Designing a Small Binder for a Streptomyces Acetyltransferase

A surface that mixes nonpolar rings with charged side chains poses a double problem: a binder must cover the rings closely without stranding the charges away from water or a partner. Here that surface belonged to a GNAT acetyltransferase domain-containing protein from Streptomyces, and the binder was a 63-residue miniprotein.

Target sequence: MERHDGLPTTEAPPTGGKESNPSVWGPTLHAVPGPPEPVLDSSWTLRPAADAAMPARRPAGRTWTVTHCGGGPPLLLHLSRVSHHPVRACYPFGAHDLAVALVLPGSAPSGEDLASRLLRQLAPALFAADARCRRIVAAPDEHDAVGRRVLAAGGFGEITEAELPDGGVVLFATERPEIADLSTALDDMPH

Starting binder: MEILVKELDLKELKKYLKIAKKLNMEIYVDKKDNIYLSDYGDPYQHEIKKENGIYKVYFEKIE

Computed backbone of the complex, before any changes:
């Protein structure tokens, strides 16, 4: 689907100055669609939830409660565009990058395995749902050892430590495989 | 159109560029020492300009 586009790519961008929107990011970022809903296999159920269900304030996005048919604690999943997330200042973000936050129940140690299994299916599902998304990032609190282990086991790689307004975090990412393969091929075949 | 994303000191700039390399981004430096960071095939880029001892990072569409 092309951008439907009342936005002409050839015309001047005269419309700055609307400051009432909390997203605050300017016209080019507003042209990016909101986060897609991932399509997971039938063992998972995603039920929409309010963003207020997240334990910490999150940028505008989409939230679900995620349950597995095999049992286990419910998980909270939040997706937002990095362009609307404080993490955008931490790395040279792409226009369609997604930020994920996954909340595990604090009292259930078996939730780590469930969360990691969700993440391993989640990233491919998001890339399939959004052809322009080049990477998915997460920024657990620097003291969240469980979240960092879950992300690593879930196929995310640690990029850097960073500072957000709410405190120190560790930035994790996973990249769309086609982009990583293409970059390697270009390095091997000079232009 | 440019959007100011962040202001960096030199130490923060070095970290920013290390991250760009980890993400396999292209890095180009022009004759005025402006730095451009882009993904292959992406119509957007980051431009980093030194202004008054501070490195300002802009996000912009290049097509």
């Amino acid at each position: 689907m092309e951008r439907h586009d009342g936005l002409p790519t050839t015309e001047a961008p005269p419309t700055g100055g609307k400051e009432s929107n909390p997203s605050v990011w300017g016209p080019t970022l507003h042209a990016v669609p909101g986060p897609p809903e991932p399509v997971l296999d039938s063992s998972w159920t995603l039920r929409p939830a309010a963003d207020a269900a997240m334990p910490a304030r999150r940028p505008a996005g989409r939230t679900w409660t995620v349950t597995h048919c095999g049992g286990g604690p419910p998980l909270l999943l939040h997706l937002s565009r990095v362009s609307h997330h404080p993490v955008r200042a931490c790395y040279p973000f792409g226009a369609h990058d997604l930020a994920v936050a996954l909340v595990l129940p604090g009292s259930a140690p078996s939730g780590e395995d469930l969360a990691s299994r969700l993440l391993r299916q989640l990233a491919p599902a998001l890339f399939a749902a959004d052809a322009r998304c080049r990477r998915i990032v997460a920024a657990p609190d620097e003291h969240d050892a469980v979240g960092r282990r879950v992300l690593a086991a879930g196929g995310f790689g640690e990029i850097t430590e960073a500072e957000l307004p709410d405190g120190g975090v560790v930035l994790f990412a996973t990249e769309r495989p086609e982009i990583a393969d293409l970059s390697t091929a270009l390095d091997d075949m000079p232009h | 159109m440019e959007i100011l994303v962040k202001e960096l000191d030199l130490k923060e700039l070095k970290k920013y560029l290390k991250i760009a390399k980890k993400l396999n981004m292209e890095i180009y430096v022009d004759k005025k020492d402006n730095i451009y960071l882009s993904d292959y095939g992406d119509p957007y880029q980051h431009e980093i300009k030194k202004e008054n001892g501070i490195y300002k990072v802009y996000f912009e569409k290049i097509e």

All structures and effects on binding were computed, and none was tested by experiment. The site centered on a target loop containing Tyr91, Pro92 and Phe93, with Arg88, Arg134, Arg135 and a strand bearing Ile159 nearby. Each variant carried several swaps in the binder and was compared with the parent, the best design up to that point. No swap was tested alone, so explanations are inferences.

1. The variant with Ile19→Lys, Leu23→Phe and Tyr44→Thr ranked far lower than the starting design. The binder adopted a different pose, with Lys19 against the target's Tyr91 and Pro92 instead of Thr160. Phe23 added a contact with target Phe93, but Thr44 lost the tyrosine's packing on target Ala95. A charge beside nonpolar rings may have been costly.

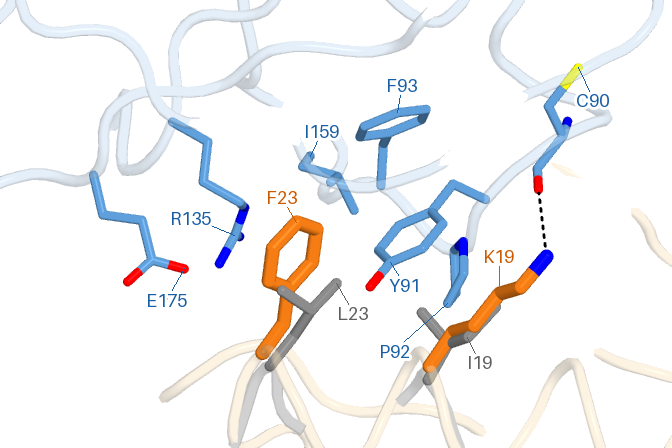
Leu23→Phe and Ile19→Lys near target Tyr91, Pro92 and Phe93, with the old binder overlaid on the new pose; old side chains are gray, new ones orange and target residues blue. Only one of the repeated predictions is pictured each time, with dashes for its possible hydrogen bonds; the discussion ignores those that don't recur across predictions.

2. Lys6→Tyr, Tyr16→Trp and Lys61→Asp together were predicted to bind worse. Trp16 kept its place on the target's Tyr91 and Pro92 and hydrogen-bonded to the Ala89 backbone, while Asp61 bonded to target His30. However, the binder shifted, pulling its Val5 off target Arg88 and Phe93 and its Tyr44 off Ala95. Lost packing perhaps outweighed the new bonds.

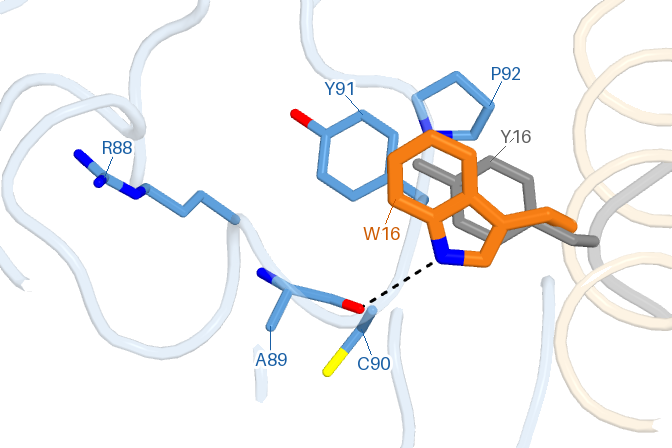
Tyr16→Trp beside target Ala89, Tyr91 and Pro92.

3. With Met1→Phe, Val5→Phe and Lys15→Tyr, the design scored far below the parent. Val5 had packed on the target's Arg88, Ala89 and Phe93, and Lys15 had bonded to its Glu161 backbone. Neither replacement held a steady contact in the shifted pose, although Phe1 reached target His30. A ring may have been too bulky at position 5.

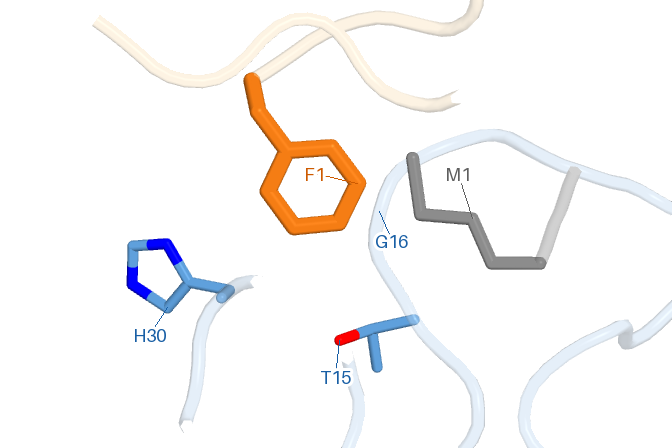
Met1→Phe near target His30, with the old binder overlaid on the new pose.

4. Combining Ala20→Leu, Leu23→Arg, Asp39→Tyr and Phe59→Ser made binding far less likely, by the model. No reliable pose emerged. The swaps removed the acid paired with target Arg135, put a positive charge where Leu23 had touched that same arginine, and deleted a ring that had covered target Leu29, Phe93 and Ala95. Any of these could have hurt.

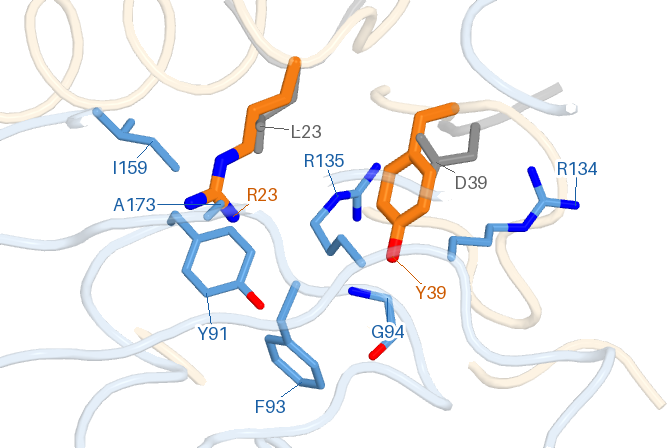
Leu23→Arg and Asp39→Tyr near target Tyr91, Arg134 and Arg135, with the variant overlaid on the earlier pose.

5. The variant with Tyr16→Phe, Tyr28→Lys, Ser38→Ile and Tyr40→Glu ranked higher and became the parent. Without the hydroxyl, the ring at 16 packed on the target's Cys90 as well as Tyr91 and Pro92, plausibly a better nonpolar fit. Glu40 kept the backbone hydrogen bond to target Arg134 and brought negative charge near it. Positions 28 and 38 made no steady contact, and a shift in pose brought the binder's Asp42 onto target Gly94.

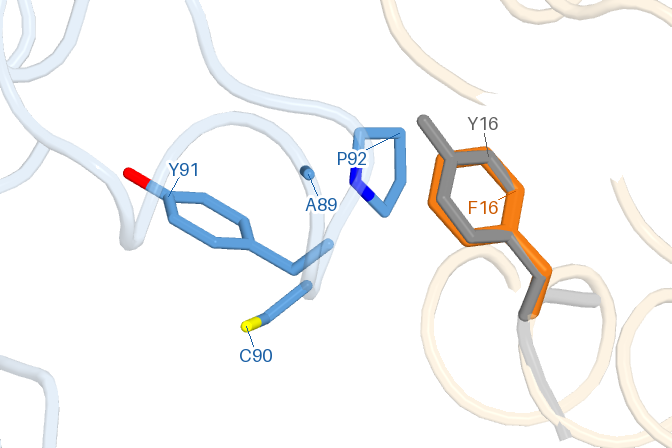
Tyr16→Phe against target Cys90, Tyr91 and Pro92.

6. Glu2→Ser, Phe16→Ser and Tyr44→His gave a design predicted to bind far worse. Ser16 only grazed the target's Pro92, where the ring had covered three residues. Since His44 still packed on target Ala95 and position 2 remained out of contact, losing Phe16 was the likeliest cause.

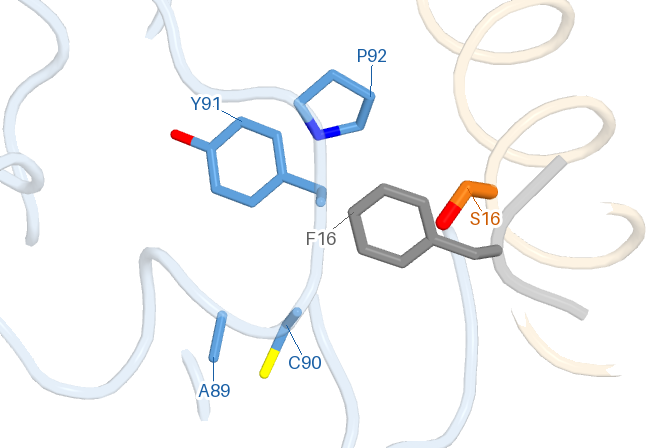
Phe16→Ser beside target Cys90, Tyr91 and Pro92.

7. A variant carrying Ala20→Ile, Asp39→Glu and Pro43→Leu scored far below the parent. Glu39 preserved the salt bridge to target Arg135, and Ile20 packed on target Pro92, but the binder shifted and its Ile19 and Asp42 lost contacts. Added bulk at 20 may have displaced the helix, or removing the proline may have loosened its loop.

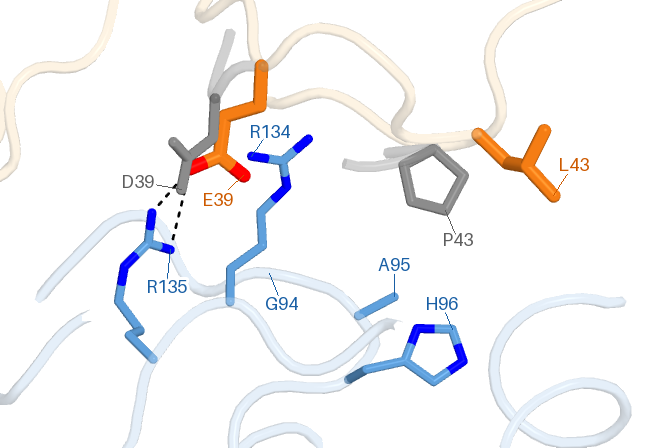
Asp39→Glu and Pro43→Leu near target Gly94, Arg134 and Arg135.

8. Lys15→Tyr, Ile19→His, Asp39→Leu and His46→Ile ranked far lower. The model could not place this binder with confidence. All four original residues had engaged the target: Lys15 at Glu161, Ile19 at Pro92, Ile159 and Thr160, Asp39 at Arg135, and His46 at Pro92 and Phe93. Their separate costs could not be told apart.

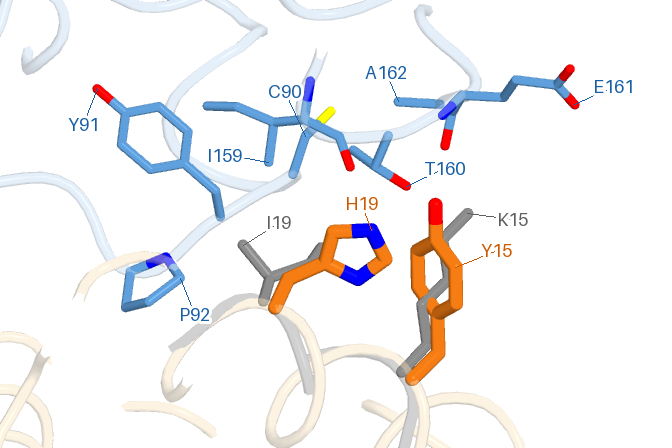
Ile19→His and Lys15→Tyr near target Pro92, Thr160 and Glu161, with the variant overlaid on the earlier pose.

9. With Ile3→Glu, Met25→Leu and Glu26→Ser, the design was predicted to bind better, and all three swaps were carried forward. Ile3 had rested on target Leu29, whereas Glu3 packed on target Thr28 and formed a salt bridge with Arg88. Leu25 stayed on target Pro92, and position 26 remained out of contact. The binder's Asp39 now paired with target Arg134 as well as Arg135, so better charge matching was a plausible explanation.

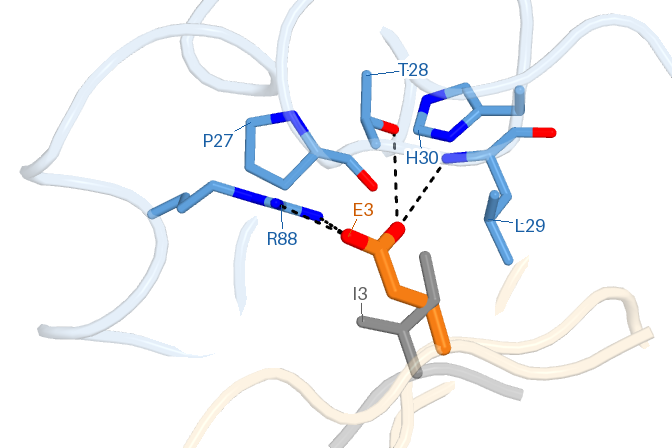
Ile3→Glu near target Thr28, Leu29 and Arg88.

10. The model judged Glu3→Asp, Ile19→Val, Ala20→Val and Glu40→Asp far less likely to bind. Both shortened acids kept their polar links to the target's arginines. Val19, however, touched only target Thr160, whereas isoleucine had also reached Tyr91 and Ile159, and Val20 added no packing. Even one missing carbon may have left a costly gap.

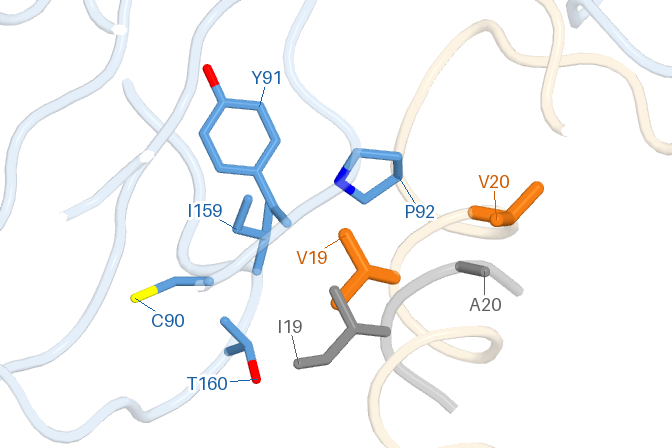
Ile19→Val and Ala20→Val near target Tyr91, Ile159 and Thr160.

11. Glu3→Pro, Lys15→Tyr and Phe59→Leu scored far below the parent. Pro3 gave up the salt bridge to target Arg88, and proline generally suits a strand poorly. Leu59 lay on target Leu29 rather than Phe93 and Ala95. In the shifted pose Tyr15 hydrogen-bonded to target Thr160 and the Glu161 backbone, apparently without making up the losses.

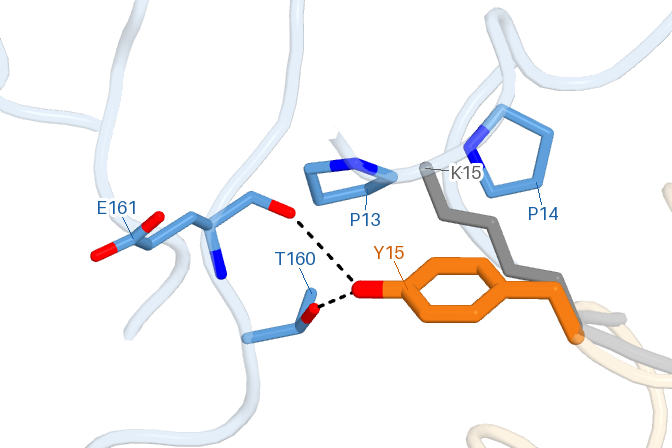
Lys15→Tyr near target Pro14, Thr160 and Glu161, with the old binder overlaid on the new pose.

12. The variant with Ala20→Arg, Leu23→Ile, Asn24→Phe and Glu40→Gln was predicted to bind far worse. It had no dependable pose to inspect. Leu23 had fitted against the target's Tyr91, Arg135 and Ile159, where isoleucine's different branching may have fitted poorly. The swaps also made the binder more positive near an arginine-bearing surface.

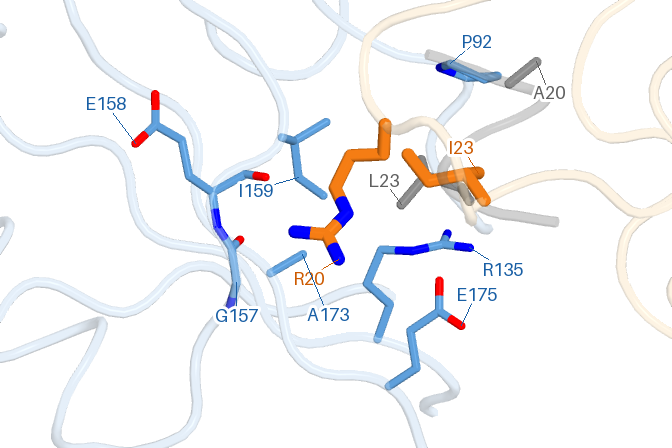
Leu23→Ile and Ala20→Arg near target Pro92, Arg135 and Ile159, with the variant overlaid on the earlier pose.

13. Phe16→Asp, Asp39→Phe and Phe59→Leu together ranked lower. Asp16 lost target Cys90 and put a charge against Tyr91 and Pro92. Phe39 exchanged two salt bridges for packing on target Pro92, Phe93 and Gly94, while Leu59 left Phe93. As the binder shifted, its Glu3 also parted from target Arg88. The new packing seemingly could not replace the charge pairs and rings.

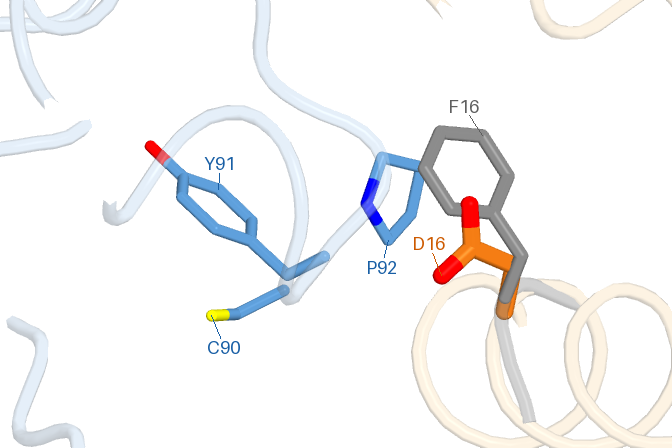
Phe16→Asp beside target Cys90, Tyr91 and Pro92, with the old binder overlaid on the new pose.

14. With Glu2→Leu, Lys6→His, Leu25→Glu and Phe59→Tyr, binding became far less likely, by the model. Glu25 gained a salt bridge to target Arg135, Tyr59 bonded to the target's Ala95 backbone, and His6 stayed on target Ala89. These contacts did not explain the drop, though burying an acid against target Pro92 could have been costly.

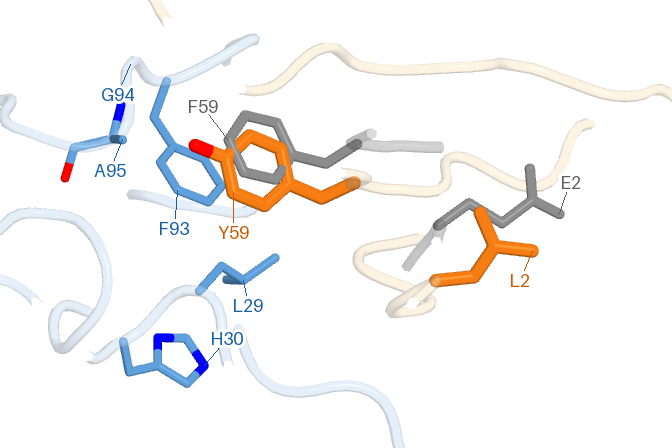
Phe59→Tyr and Glu2→Leu, with target Leu29, Phe93 and Ala95.

15. Met1→Gln, Glu3→Arg, Ala20→Gly and Glu40→Pro scored below the parent. In a shifted pose, Arg3 lay on the target's Val24 and Trp25, and the bridge to Arg88 was gone, as expected for like charges. Pro40 kept the backbone bond to target Arg134, showing that this bond needed no acidic side chain. Glycine may also have weakened the binder's helix.

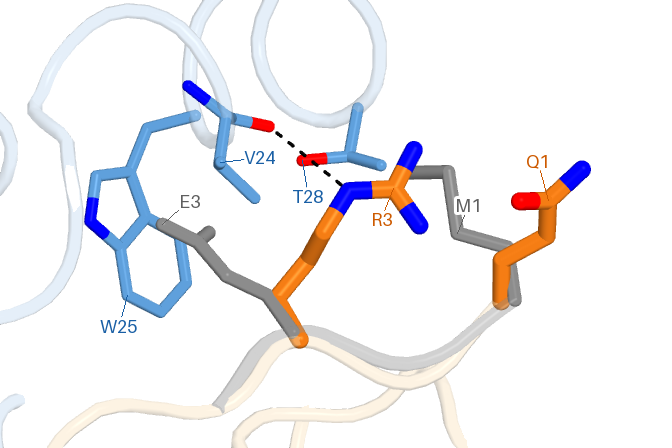
Glu3→Arg and Met1→Gln near target Val24, Trp25 and Thr28, with the old binder overlaid on the new pose.

16. The variant with Met1→Lys, Glu40→Val and Tyr44→Val was predicted to bind worse. Val40 packed on the target's Pro92, Phe93 and Gly94 instead of bonding to Arg134, and Val44 scarcely reached target Ala95. The binder shifted and its Asp39 lost both salt bridges, suggesting that the nonpolar valine had drawn this loop away from the arginines.

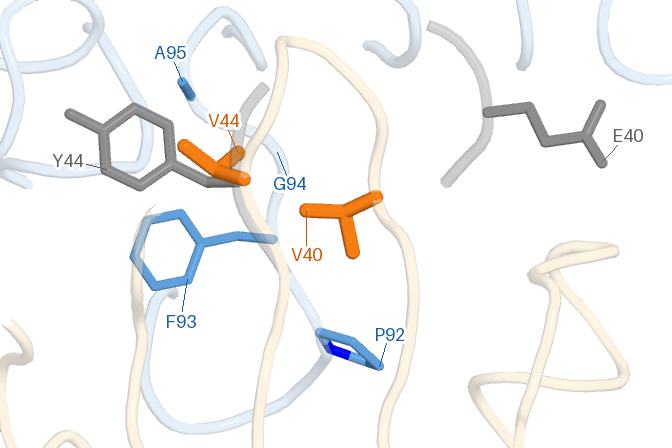
Glu40→Val and Tyr44→Val near target Pro92, Phe93 and Ala95, with the old binder overlaid on the new pose.

Variant 9 was the best overall and ranked far above the start, with a confidently predicted interface. It carried Ile3→Glu, Tyr16→Phe, Met25→Leu, Glu26→Ser, Tyr28→Lys, Ser38→Ile and Tyr40→Glu.

Final binder: MEELVKELDLKELKKFLKIAKKLNLSIKVDKKDNIYLIDEGDPYQHEIKKENGIYKVYFEKIE

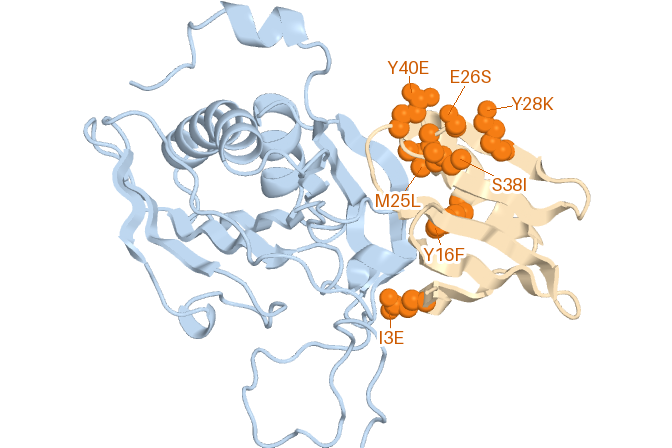
The final complex, with the target pale blue, the binder pale orange and side chains that differ from the start as orange spheres.

The predictions favored close, largely nonpolar coverage of the target's Cys90 to Ala95 stretch and Ile159. The binder's helix supplied Phe16, Ile19 and Leu23, with a small alanine at 20, while Val5, Leu25, Leu37, Tyr44, His46 and Phe59 completed the cover. Around this center, the predictions favored acids facing the target's arginines: Glu3 for Arg88, Asp39 for Arg134 and Arg135, and Glu40 nearby. The binder's Lys15 and Lys22 supplied hydrogen bonds to the target backbone between Glu158 and Glu161.

Because swaps came in groups, the warnings were provisional. The predictions disfavored charges in the nonpolar center, shrinking or reshaping the side chains at binder positions 16, 19, 23, 44 and 59, adding bulk at 5 or 20, and giving up the acids. New contacts seldom improved predicted binding when established ones were lost.